The starting design is a 123-residue nanobody that sits against a thioredoxin domain-containing protein from a viral metagenome, using CDR3, CDR2 and part of its framework. All structures and binding effects described here are predicted by computation, and none has been measured experimentally.

Target sequence: MKYHRGTEKQKSSKPITIGLVYAEWCGHCQALKPEWEKLKETLSKNKKCNIFEVEDSDVNKDAKLKSVGKKINGGSIQVNGFPTLFKILNGNVEYYNGERTFDALLKWANRTFSYGGKTRKNRRNQVTRKNRV

Starting nanobody: QVQLQESGGGLVQAGGSLRLSCAASERISGGYVIGWFRQAPGREREFLAQINWRDGSTYYAESVKDRTTISRDNAKNTVYLEMNNLNADDTGIYFCAARRYNPRQYEYEFIYWGQGTQVTVSS

Co-folded model of the target and the binder:
């Protein structure tokens, strides 16, 4: 059992991470881009949000996903297609499947989980990447 | 299972053109998108172009779109890539690949890949 060290507040451990995994060739990613750019600009002013993004062909994609996934209790970021939009909050990951407008994304990004005053529970996530040809 | 075979590679002079073919081992259904990629030694695999088999719609990587054409021949079950004004940076192995089309929320990964064909541009 780990103790919290009082009221430690770390700028690099912002409570919310909003992430995007995308591919250059992906039509849905291209359609998302203007909405995502507005979201990034808005959230860059939010001291509680960290923004993550990685392109499918990035040689460091797996390392970047592993690093950001350390914020998830007992799990990792699962990518099965593009775009993959996710939020990490309090050790839990949530994947976004709603409307890809700036307004809808912003509401989702700002929404926080509630655990009723109890301790956070671990969330199971599977690391899965389909085999390539 | 879709099997893909590239052909048409070889040595090309700088400033010249290439025309590659990608033949499928069985008829491609309207549910596939066919793409072309390339990879130079020690570099990331680079997307070039794709074509939706059903409606013929295309998308090109910005870096090559002004000199590249992707097309299909339904009767021959074949997709073509043409690229003009080649230079040494175009040297590499060219792959065709296929993925399922999804019009709704996300694009599937390219999962069927050909063996590749070498293109070498001499300067």
């Amino acid at each position: 059992m780990k103790y919290h060290r009082g009221t430690e507040k770390q700028k690099s451990s912002k409570p919310i991470t909003i992430g995007l995994v995308y591919a250059e060739w992906c039509g849905h990613c291209q359609a998302l881009k203007p909405e995502w750019e507005k979201l990034k600009e808005t959230l860059s002013k939010n001291k509680k949000c960290n923004i993550f993004e990685v392109e499918d062909s990035d040689v460091n994609k797996d390392a970047k996903l592993k690093s950001v996934g350390k914020k998830i209790n007992g799990g990792s970021i699962q990518v099965n297609g593009f775009p993959t939009l996710f939020k990490i909050l309090n050790g839990n990951v949530e994947y976004y499947n709603g409307e890809r407008t700036f307004d809808a994304l912003l509401k989702w990004a700002n929404r926080t989980f509630s655990y009723g005053g109890k301790t956070r529970k671990n969330r199971r996530n599977q690391v899965t990447r389909k085999n390539r040809v | 299972q879709v099997q893909l075979q590239e052909s048409g590679g070889g040595l090309v002079q700088a400033g010249g053109s290439l025309r590659l073919s990608c033949a499928a081992s069985e008829r491609i259904s309207g549910g596939y998108v066919i793409g072309w990629f390339r990879q130079a030694p020690g570099r990331e695999r680079e997307f070039l172009a794709q074509i939706n088999w059903r409606d013929g719609s295309t998308y090109y990587a910005e870096s090559v779109k002004d000199r590249t054409t992707i097309s299909r021949d339904n009767a021959k079950n074949t997709v073509y890539l043409e690229m003009n004004n080649l230079n040494a940076d175009d040297t590499g192995i060219y792959f065709c690949a296929a993925r399922r089309y999804n019009p709704r929320q996300y694009e599937y990964e390219f999962i069927y890949w050909g063996q590749g064909t070498q293109v070498t541009v001499s300067s």

Residues are numbered sequentially along each chain, not by an antibody convention. The interface centers on target W25, a loop residue surrounded by binder F37, F47, Y59, R99, E107 and F110, with binder Q50 hydrogen-bonding to its backbone. CDR3 also reaches target H28 in the adjoining helix and target G81, F82 and R100 in nearby loops. Binder Y59 hydrogen-bonds to target Q30, and binder E44 lies against target D58 and V59. Each trial mutates the best design so far, called the incumbent, and is compared with it.

Trial 1 makes the CDR3 mutation E107D. The glutamate rests against target W25, C26 and H28 and shares a backbone-to-backbone hydrogen bond with target F82. The modelled interaction gets stronger, and E107D is carried forward. The aspartate keeps the W25, C26 and F82 contacts and now hydrogen-bonds to the backbone of target G27 and H28, although binder Y59 loses its bond to target Q30. The shorter side chain probably places its carboxylate better at the start of the helix, where exposed backbone NH groups suit a negative charge.

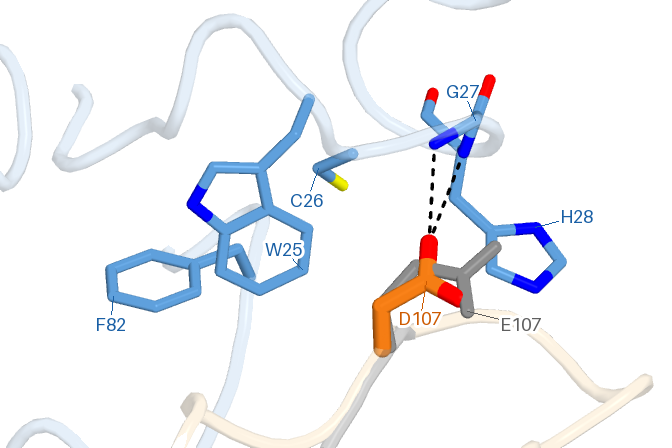
E107D is shown with target W25, C26, G27, H28 and F82, with the old side chain in gray, the new one in orange and target residues in blue. Dashes in these pictures mark polar contacts in a single prediction; only those that persist from model to model count as bonds in the text.

Trial 2 introduces R99Y in CDR3, where the arginine lies against target W25. The variant is predicted to bind worse and is set aside. It has no reliable pose, so its contacts are unknown. A rigid ring may be unable to follow the tryptophan's surface as the flexible arginine does.

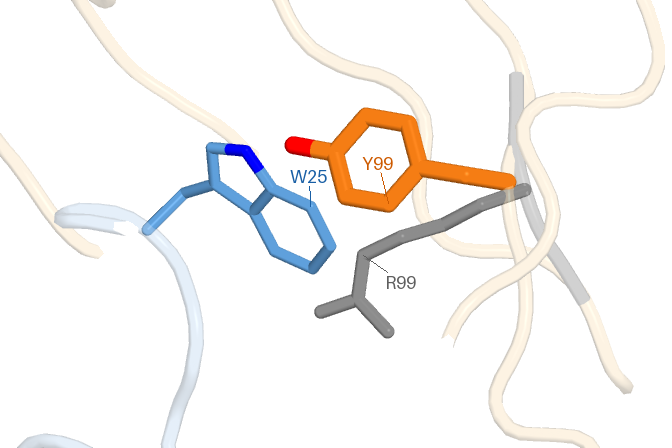
R99Y is shown beside target W25, with the variant overlaid on the incumbent's pose.

Trial 3 tests F110H, replacing another CDR3 side chain that touches target W25. This mutation is expected to reduce affinity greatly, and the incumbent stands. The variant cannot be placed on the target with confidence. Histidine is smaller and more polar than phenylalanine, and it may cover W25 less well in the loop as it stands here.

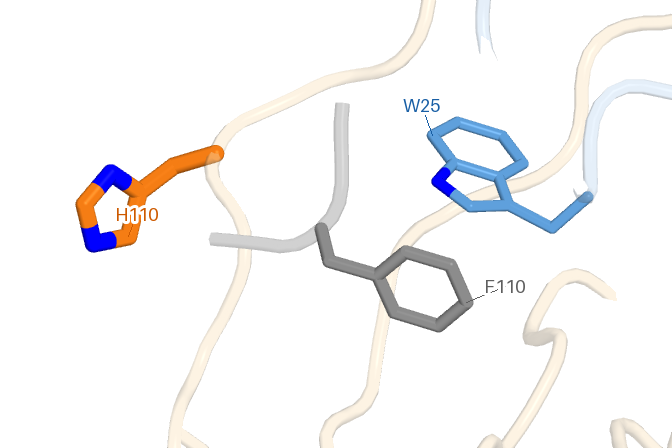
F110H is shown beside target W25, superimposed on the incumbent's pose.

Trial 4 makes R99N, exchanging the arginine alongside target W25 for a short, neutral amide. The modelled interaction gets weaker, so R99 stays. Again no dependable pose emerges. Tyrosine and asparagine both lack arginine's positive charge and flexible reach, either of which could matter next to an indole ring.

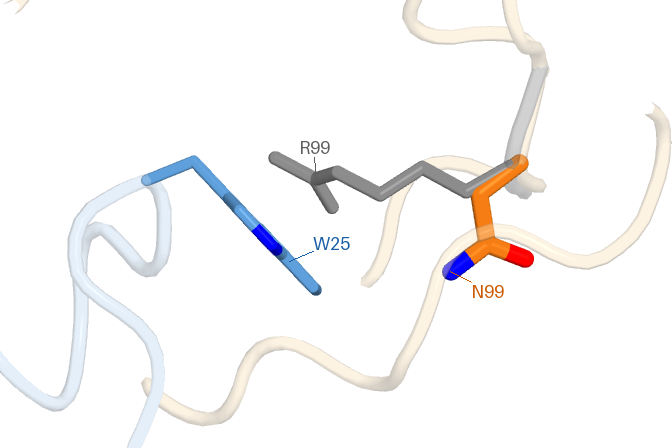
R99N and target W25 are drawn with the variant placed in the incumbent's pose.

In trial 5, the mutation is Q105E. This CDR3 glutamine leans on target R100 and hydrogen-bonds to it through its own backbone. Predicted binding is essentially unchanged, and the mutation is not kept. The glutamate retains the backbone bond but loses the packing. An acid near an arginine might form a salt bridge, but none appears in the model.

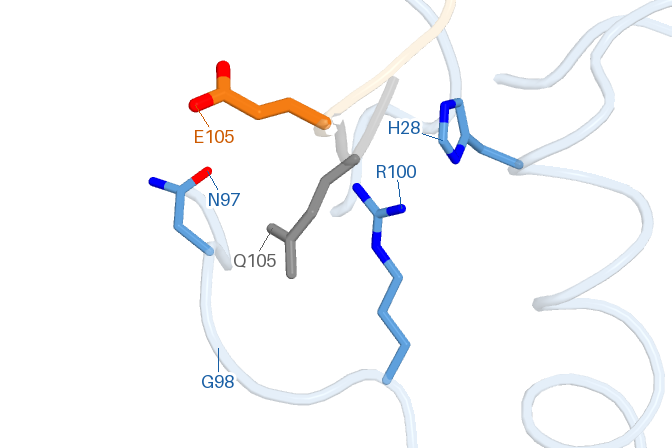
Q105E is shown with target H28, N97, G98 and R100.

Trial 6 introduces R104L at a CDR3 position whose backbone hydrogen-bonds to target H28. The variant is predicted to bind about as well as the incumbent, which remains in place. Leucine makes the same bond, and a main-chain contact can plausibly survive the exchange of a charged side chain for a hydrophobic one.

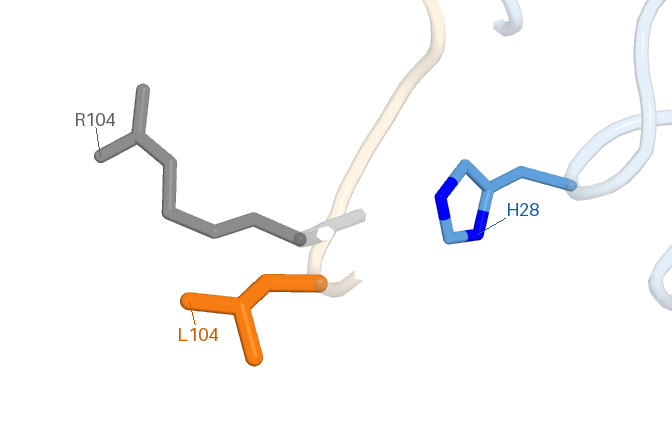
R104L is shown next to target H28.

Trial 7, Y106F, removes the hydroxyl from a CDR3 tyrosine that only grazes target H28, G81, F82, P83 and R100 in the incumbent. Expected affinity stays about level, and Y106 is retained. The phenylalanine settles against target G81, while binder E44 gains a hydrogen bond to the backbone of target V59. The hydroxyl appears to contribute little at this stage.

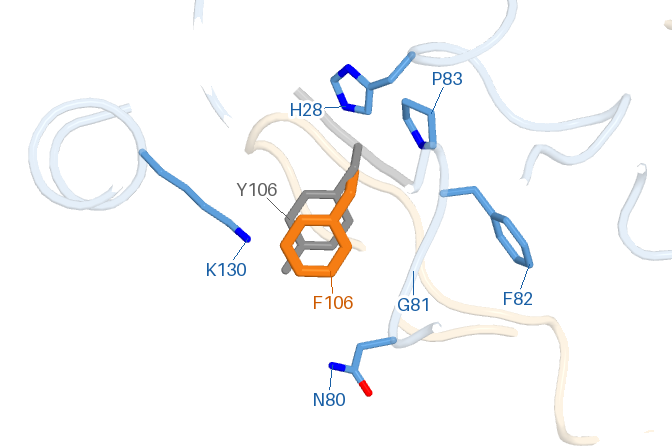
Y106F is shown among target H28, N80, G81, F82, P83 and K130.

Trial 8 combines Q50S in CDR2 with E109R in CDR3. Binder Q50 touches target W25 and hydrogen-bonds to its backbone, and binder E109 rests on target F82. The modelled interaction gets much weaker, and both mutations are discarded. No trustworthy pose is available. Serine may be too short to reach the W25 backbone, or arginine may fit poorly beside F82, but the two effects cannot be separated.

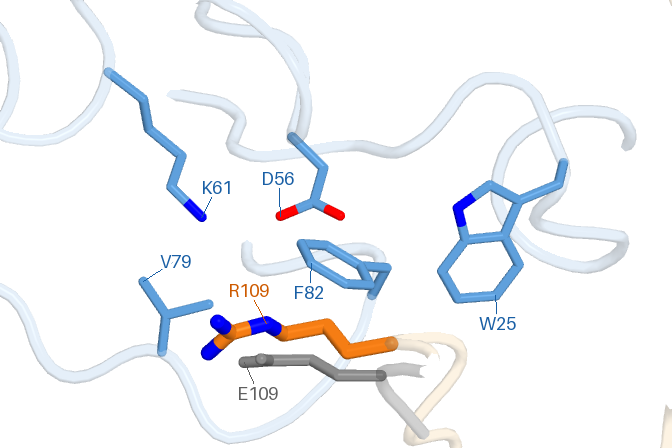
E109R is overlaid on the incumbent's pose, with target W25, D56, K61, V79 and F82.

Trial 9 makes E109P, again replacing the glutamate that lies against target F82. The change is expected to enhance affinity, and the incumbent now carries E107D and E109P. Proline touches the same target residue, so the contacts alone do not explain the gain. It may steady the CDR3 backbone, or offer the aromatic ring a more suitable nonpolar neighbor.

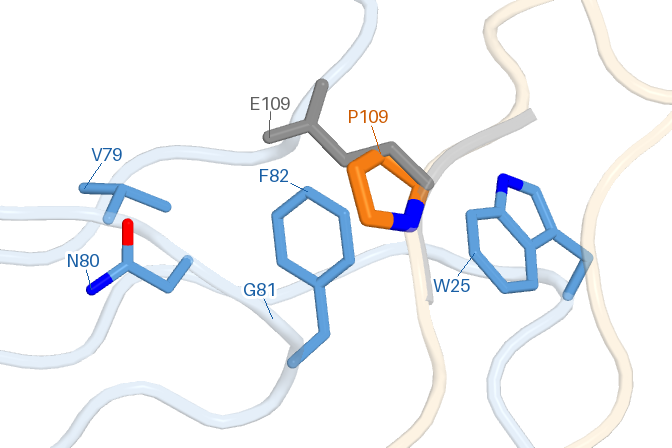
E109P is shown with target W25, V79, N80, G81 and F82.

Trial 10 tests D107L. The aspartate contacts target W25 and C26, hydrogen-bonds to the backbone of G27 and H28, and pairs its main chain with that of F82. The variant is predicted to bind far worse, so D107 stays. Its placement on the target is uncertain. Leucine branches much as aspartate does, but its side chain cannot accept hydrogen bonds, which probably leaves the start of the helix without a partner.

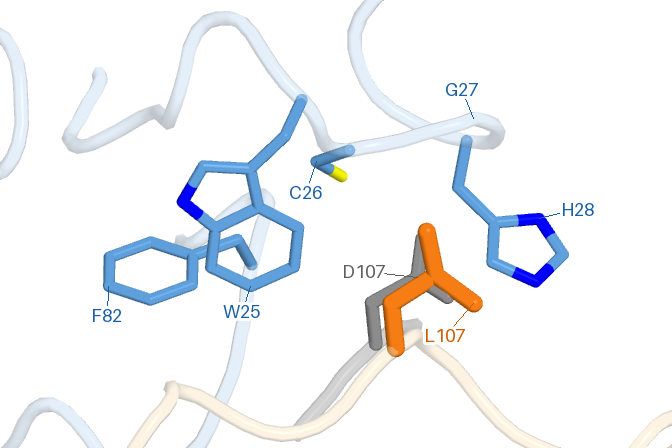
D107L is superimposed on the incumbent's pose, with target W25, C26, G27, H28 and F82.

In trial 11, F110K replaces the phenylalanine against target W25 with a flexible, charged side chain. A large loss of affinity is predicted, and the incumbent is unchanged. The pose is too uncertain to assign contacts. Lysine may be a poor substitute because it offers the tryptophan no flat ring.

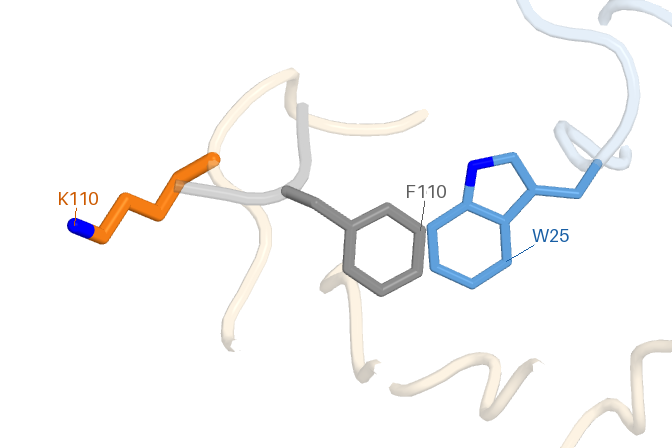
F110K is shown with target W25.

Trial 12 pairs R104N with D107T. The backbone of binder R104 bonds to target H28, while binder D107 touches target W25 and C26 and bonds to the backbone of G27, H28 and F82. The modelled interaction gets weaker, and neither mutation is adopted. Asparagine preserves the H28 bond. Threonine keeps the W25, C26 and F82 contacts but loses the bonds to G27 and H28. That loss is the likelier cause, in keeping with the other substitutions at 107, although R104N may also contribute.

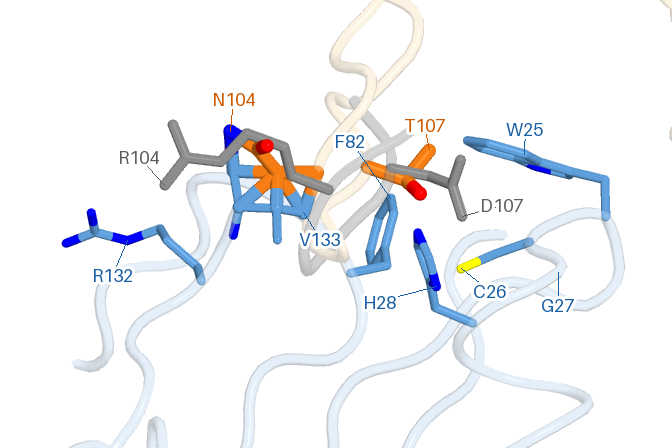
D107T and R104N are shown with target W25, C26, G27, H28, F82, R132 and V133.

Trial 13 introduces Y106H, at a tyrosine that now rests on target G81. There is little change in predicted binding, and the incumbent stands. Histidine touches both G81 and F82 of the target. Together with Y106F, this suggests that the position accepts several kinds of aromatic ring.

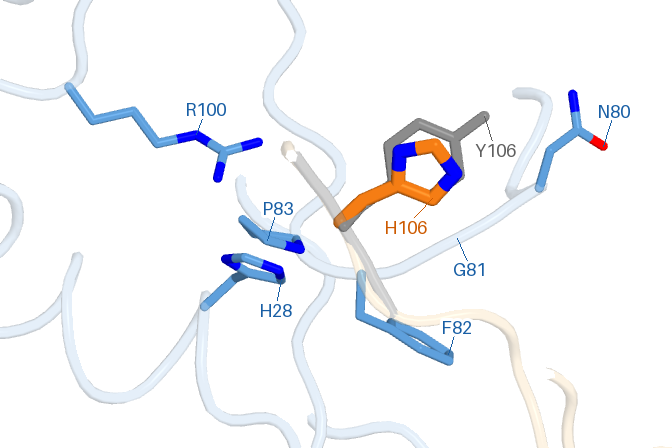
Y106H is shown among target H28, N80, G81, F82, P83 and R100.

Trial 14 combines R104Y and F110H. The arginine bonds through its backbone to target H28, and the phenylalanine lies against target W25. The pair is expected to enhance affinity greatly, and both join E107D and E109P in the incumbent. Binder Y104 only brushes H28, without the backbone bond, and H110 maintains the contact with W25. Elsewhere, binder Y108 comes to rest on target N80 and G81, while binder Y59 loses touch with W25.

These shifts suggest that CDR3 sits somewhat differently. F110H sharply weakens predicted binding in trial 3, so its effect may depend on P109, Y104 or both. R104Y is not tested alone, and neither mutation can be given the credit separately.

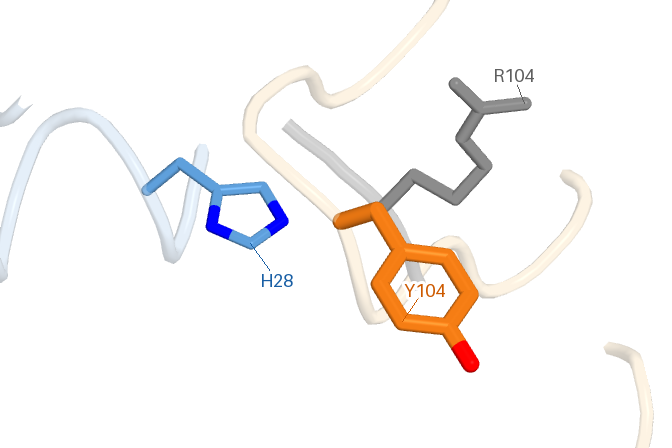
R104Y is shown next to target H28.

Trial 15 makes R99D and Y104N, replacing the arginine against target W25 and the tyrosine that lightly touches target H28. The variant is predicted to bind much worse and is dropped. It yields no reliable pose. An unfavorable effect of aspartate would agree with the other replacements of R99, but removing Y104 could also undo part of the preceding gain.

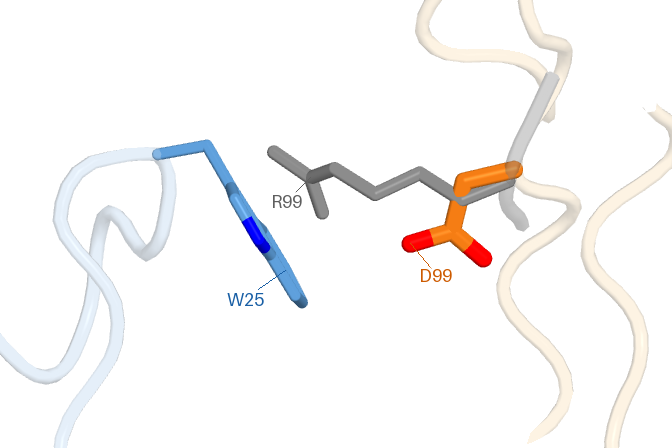
R99D is shown beside target W25, with the variant overlaid on the incumbent's pose.

The best design overall comes from trial 14 and carries R104Y, E107D, E109P and F110H. It is predicted to bind far better than the starting nanobody, and its interface is modelled with confidence.

Final nanobody: QVQLQESGGGLVQAGGSLRLSCAASERISGGYVIGWFRQAPGREREFLAQINWRDGSTYYAESVKDRTTISRDNAKNTVYLEMNNLNADDTGIYFCAARRYNPYQYDYPHIYWGQGTQVTVSS

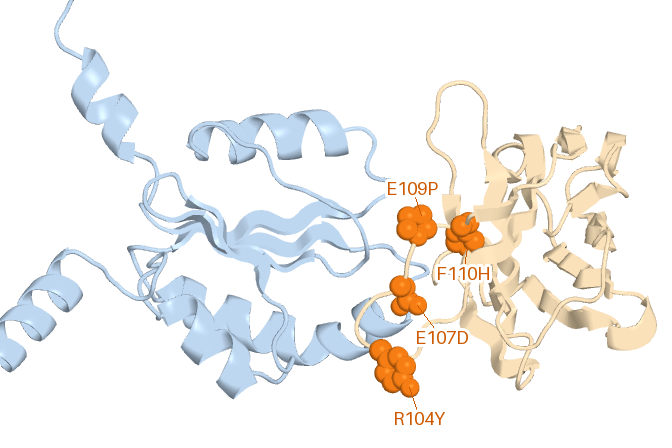
The whole final complex is shown with the target in pale blue, the binder in pale orange and the side chains that differ from the start as orange spheres.

The predictions favor a binder that encloses target W25 and supplies hydrogen-bond acceptors to the start of the neighboring helix. In the final model, binder F37, F47, R99, D107 and H110 surround the tryptophan, and Q50 bonds to its backbone. The clearest preference is for aspartate at binder position 107, which reaches the backbone of target G27 and H28 where glutamate and threonine do not. Arginine is favored at 99 and proline over glutamate at 109, although P109 is not among the final model's contacts and may act through loop shape. Position 110 appears to need a ring, with histidine favored only in the design that also has Y104 and P109, where Y108 lies against target N80 and G81.

There is more latitude at binder position 106, where the tested aromatic rings are about equivalent, and at 105, where glutamate brings no predicted benefit. The predictions argue against leucine at 107, lysine at 110, the tested replacements of R99, and the pairs Q50S with E109R and R104N with D107T. They also suggest that a mutation disfavored in one version of CDR3 can be worth revisiting once its neighbors have changed.